Side-chain edits in a minibinder against a DUF4326 domain-containing protein

A helical phenylalanine marks the binding site on this DUF4326 domain-containing protein, accompanied by tryptophans, basic side chains and a glycine-containing loop. A 70-residue minibinder meets this surface mainly through its helices 1 and 3. All structures and binding effects described here are computed rather than measured.

Target sequence: MRLPIRIQRRRARGWRMPAHTKYVGRGSLYGNPYRVARSARELEEGGELVVASADEAVARYREWIEQTREGRFVASCAARNLWGLDLACWCKLDQPCHADVLLEIANPRGEDEFKNRYYRMWDRE

Starting binder sequence: QMKMIKLLARLHDEVKEFLKENRERIKDPKEFEKVKEEIQKIVEDGYKKNGIKNKSAMDDVIKVFKGALD

The two are predicted to dock like this:
């Protein structure tokens, strides 16, 4: 079986989500709480969740998902629900996207290490 | 987006407390299924109470909480 990949969700009339694909963009459980400022004013005034670039948005998402209670719970949801699925977002495929972080979490290669780090909250029964 | 994520943390606490209060019921197969349905209601009520209308996200959370009991 091939490794799961990112899918770019399109606005084109008639576009449909492919089989075995989950939307992980804004509005979903997995959406990145960090977003790129639409203007210099918004960057100055938008608070800690508004960032300067897509690279920063993804870096902040990775930090957040690994180090916060809320983020680690989202990571456990990803590990349980997203394994083996292609992940769709509006991001262009040549741009950084939090979906790459989710692909890593959902399809781990050193799975014991992932479980130990991302299942903190679920280590209870 | 952040509102929904904050709800998630609160629901996790509520479900954990519910399970502590009902741990003997989990041992009985008949009660076990009722406990799962009550967890689903806790999540559904949390989404409704907070005005978050996102069934797909809610269903993902329900799956995680129910799956943790299996």

Each trial makes one edit to the binder and compares the result with the parent sequence, the best design up to that point.

By the model's reckoning, the L19V variant binds about as well as the parent sequence. In helix 1, binder L19 has no stable contact with the target, whereas valine touches target W122, as binder V15 and K16 now do. Binder V64 meanwhile trades W122 for target M121. The edit is not kept.

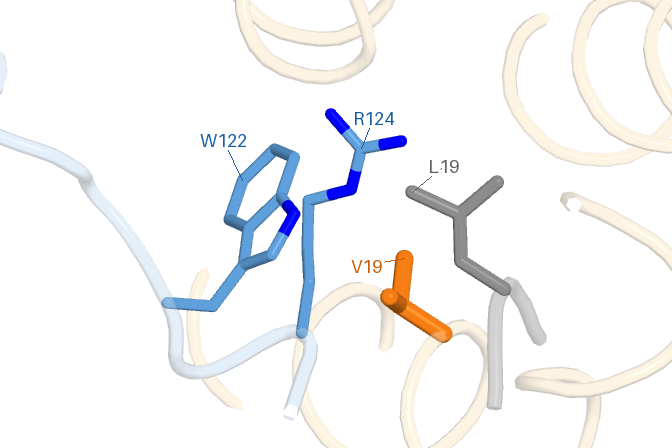
L19V beside target W122 and R124, with the old side chain gray, the new one orange and target residues blue. Dashes in these pictures mark polar contacts in a single prediction; only those that persist from model to model count as bonds in the text.

In this model, L8W appears to leave the binder worse at binding the target. The helix 1 leucine rests against target L29 and F73, while the tryptophan cannot be placed reliably. Its indole ring may be too large for that space, and leucine stays.

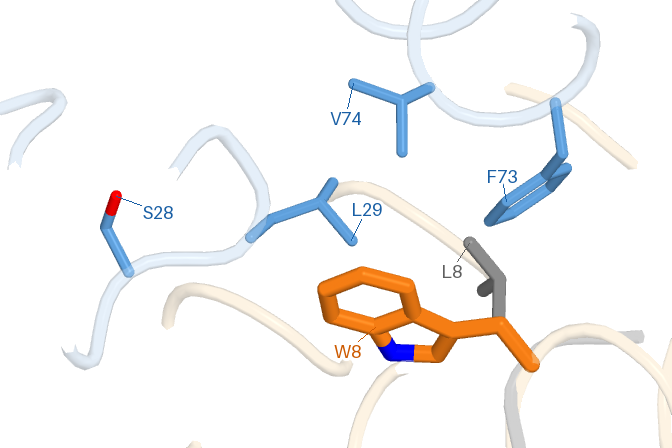
L8W with target S28, L29, F73 and V74.

The predicted affinity of G67D shows no real departure from the parent sequence. The helix 3 glycine only grazes target R80, and aspartate lies against it without forming a salt bridge, despite their opposite charges. Glycine is retained.

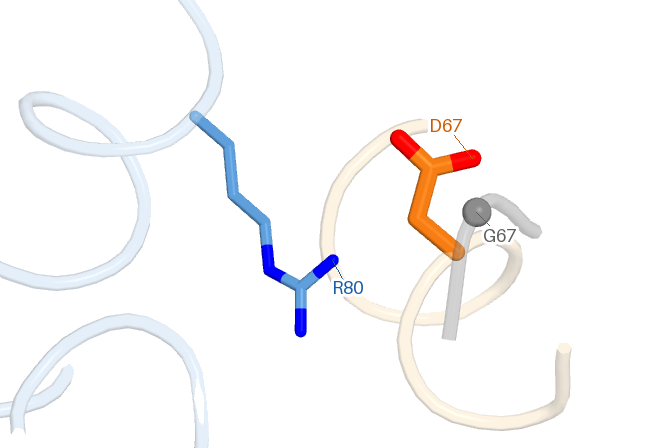
G67D beside target R80.

For A57I, the computed consequence is a loss in binding. Alanine in helix 3 sits against target L29, and isoleucine also reaches target S28. However, binder Q1 loses its hydrogen bonds to the backbone of target G27 and S28, and binder I5 leaves target P33. The branched side chain may hold the binder off this loop, and the edit is dropped.

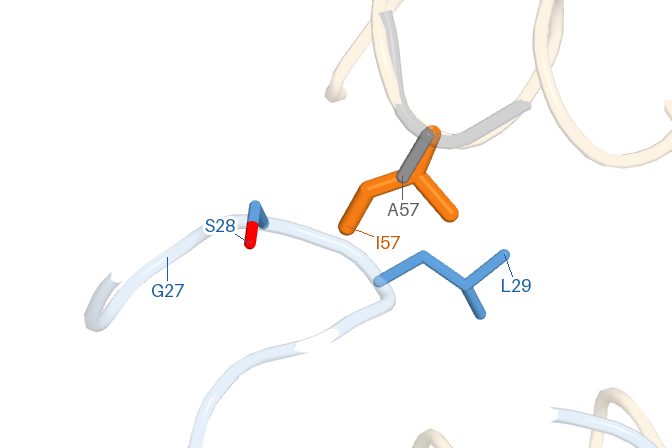
A57I with target G27, S28 and L29.

Variant V61F is predicted to be affinity-lowering. Valine in helix 3 contacts target L29, but the model finds no dependable placement for phenylalanine. Crowding by the ring is a plausible cause, and valine remains.

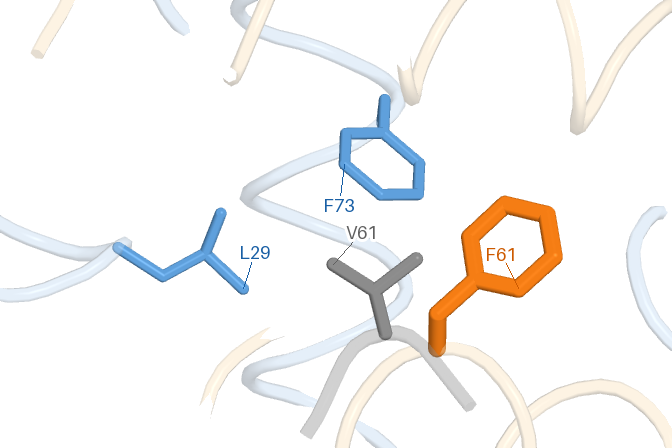
V61F with target L29 and F73.

By the model's reckoning, the I5F variant is a stronger binder than the parent sequence. Phenylalanine in helix 1 keeps the isoleucine's contacts with target P33, W64 and E70 and extends to V74. Nearby, binder M4 meets target L29 and binder H12 forms a hydrogen bond to target R69. The broad ring probably fills this largely nonpolar pocket more completely. I5F is carried forward.

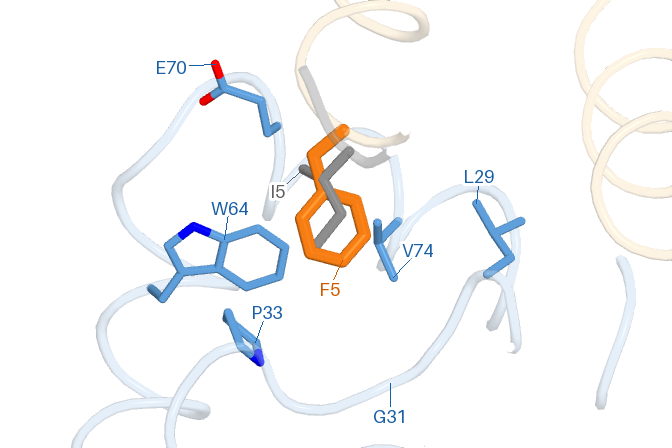
I5F among target P33, W64, E70 and V74.

In this model, V64A appears to make the binder far better at binding the target. In the parent sequence, this helix 3 valine touches target C77, R80 and M121. Alanine touches only C77, while binder A68 gains target R80. The smaller side chain may let the helix settle more comfortably, although the contacts alone do not explain so large an effect. V64A joins the parent sequence.

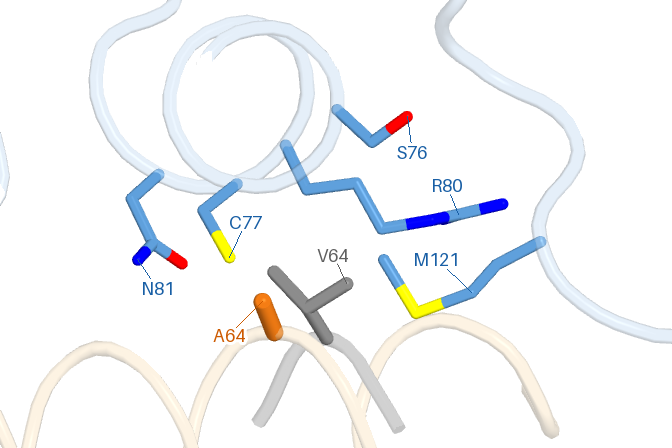
V64A with target C77, R80, N81 and M121.

The predicted affinity of L8N is an improvement over the parent sequence. Leucine at this stage contacts target F73 and V74, and asparagine keeps only F73, while binder A9 gains target E70 and binder H12 shifts from target W122 to M121. Taken with L8W, this suggests that modest size matters more here than hydrophobicity. L8N is carried forward.

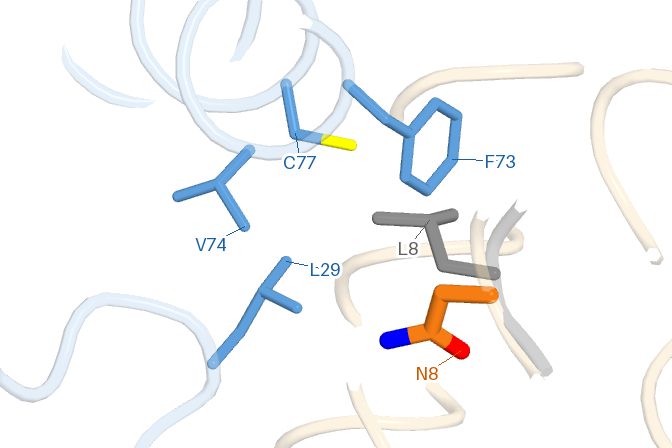
L8N with target L29, F73, V74 and C77.

For H12W, the computed consequence is little difference in binding. Both rings project from helix 1 onto target F73 and M121 and form a hydrogen bond to the M121 backbone. Each offers a flat face and an NH donor, which may make them interchangeable here. Histidine stays.

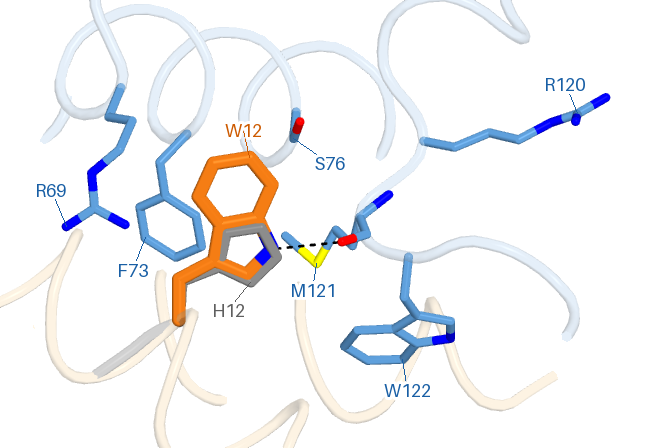
H12W with target R69, F73, M121 and W122.

Variant D60L is predicted to be strongly affinity-lowering. The helix 3 aspartate forms a salt bridge with target K22 and a backbone hydrogen bond with target N81, besides touching target L29 and Y30. Leucine preserves only the contacts with L29 and Y30, and binder K63 and A68 lose target N81 and R80, respectively. Nonpolar packing apparently cannot replace the polar interactions, so aspartate is retained.

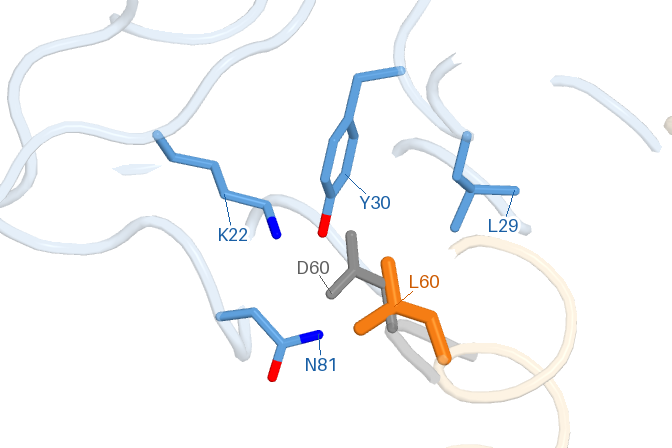
D60L with target K22, L29, Y30 and N81.

By the model's reckoning, the N54T variant is about as good a binder as the parent sequence. Asparagine in this binder loop forms a hydrogen bond to the backbone of target G27, which threonine scarcely reaches. That bond seems to contribute little, and the edit is not adopted.

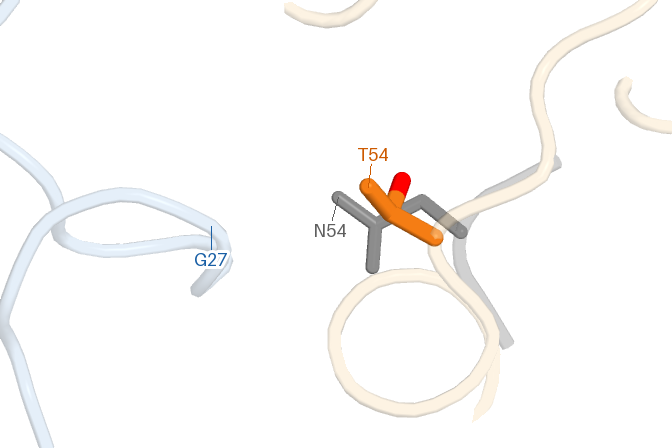
N54T beside target G27.

In this model, L69I appears to leave the binder no better or worse at binding the target. Both isomers lie against target W122 from the end of helix 3, presumably offering it similar nonpolar surface. Leucine remains.

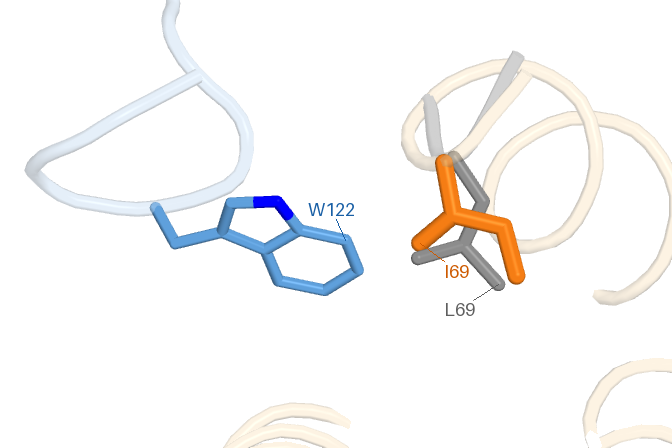
L69I beside target W122.

The predicted affinity of A9F marks a decline from the parent sequence. Alanine in helix 1 fits against target R69 and E70 and makes a backbone hydrogen bond with R69. Phenylalanine still touches R69 but loses the bond and the E70 contact, and binder K6 also parts from E70. The ring probably prevents the helices from approaching closely, and alanine is kept.

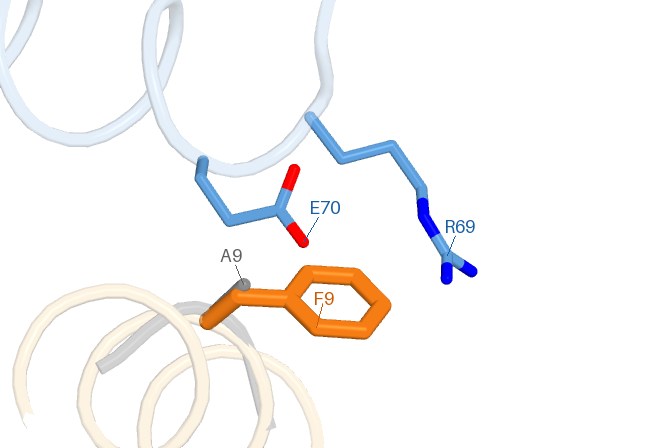
A9F with target R69 and E70.

For K63T, the computed consequence is essentially unchanged binding. Lysine in helix 3 leans on target N81, whereas the shorter threonine only brushes it, which suggests a dispensable contact. The parent sequence stands.

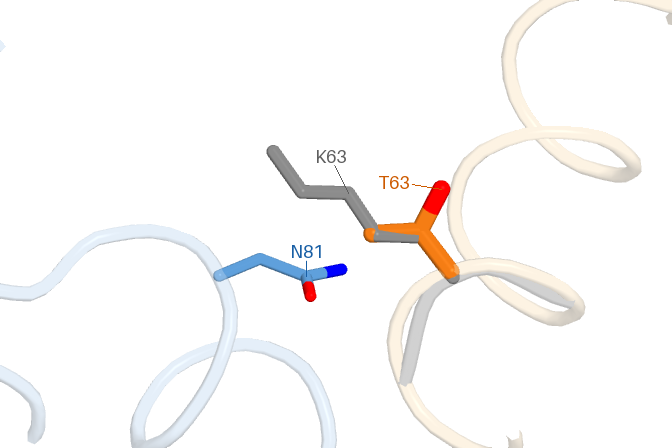
K63T beside target N81.

Variant F5Y is predicted to be affinity-preserving. Tyrosine keeps the phenylalanine's contacts with target W64, E70 and V74, exchanges P33 for L29, and adds hydrogen bonds to the backbone of target L29 and G31. The cost of stripping water from its hydroxyl may offset those bonds. Phenylalanine stays.

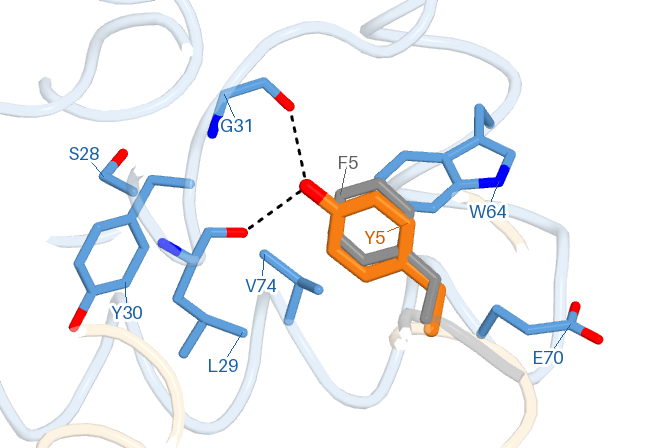
F5Y among target L29, G31, W64, E70 and V74.

By the model's reckoning, the D13K variant binds about as well as the parent sequence. The helix 1 aspartate forms a salt bridge with target R69. Lysine hardly meets that arginine, and binder A9 loses its backbone hydrogen bond with it. The contacts do not explain this tolerance, though salt bridges exposed to water often contribute little. The edit is not kept.

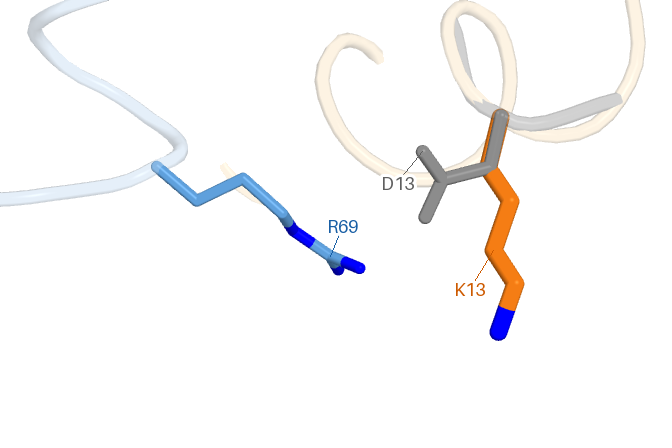
D13K beside target R69.

The best design overall carries I5F, L8N and V64A. It is predicted to bind far better than the starting binder, and its interface is modelled with confidence.

Final binder sequence: QMKMFKLNARLHDEVKEFLKENRERIKDPKEFEKVKEEIQKIVEDGYKKNGIKNKSAMDDVIKAFKGALD

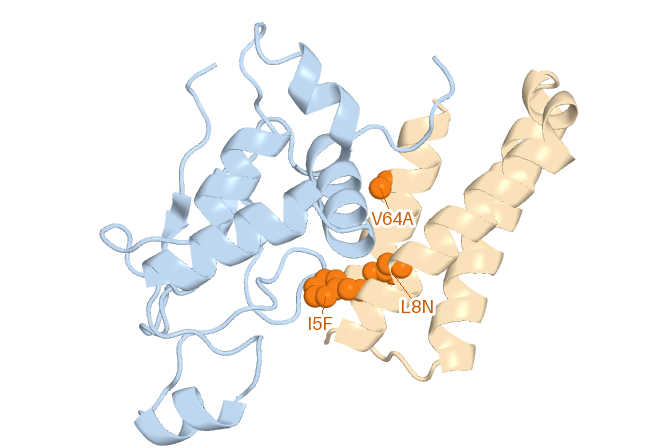
The final complex, with the target pale blue, the binder pale orange and the side chains changed by I5F, L8N and V64A as orange spheres.

Against this target, the predictions favor an aromatic ring at binder position 5, either phenylalanine or tyrosine, facing target W64, E70 and V74. They also favor aspartate at binder position 60, paired with target K22. Compact residues are preferred at other contact positions, above all alanine at binder position 64 against target C77, along with asparagine at 8, alanine at 9 and 57, and valine at 61. Histidine or tryptophan at binder position 12 covers target F73 and M121. Binder F65 and A68 complete the nonpolar contact with target M121 and W122, although no trial tests them.

The changes to avoid, according to the predictions, are added bulk at binder positions 8, 9, 57 and 61 and a nonpolar replacement for binder D60. Binder positions 13, 19, 54, 63, 67 and 69 tolerate the substitutions tried. An extra contact or hydrogen bond does not by itself improve modelled binding, which appears to depend more on matching each side chain to the room the target leaves for it.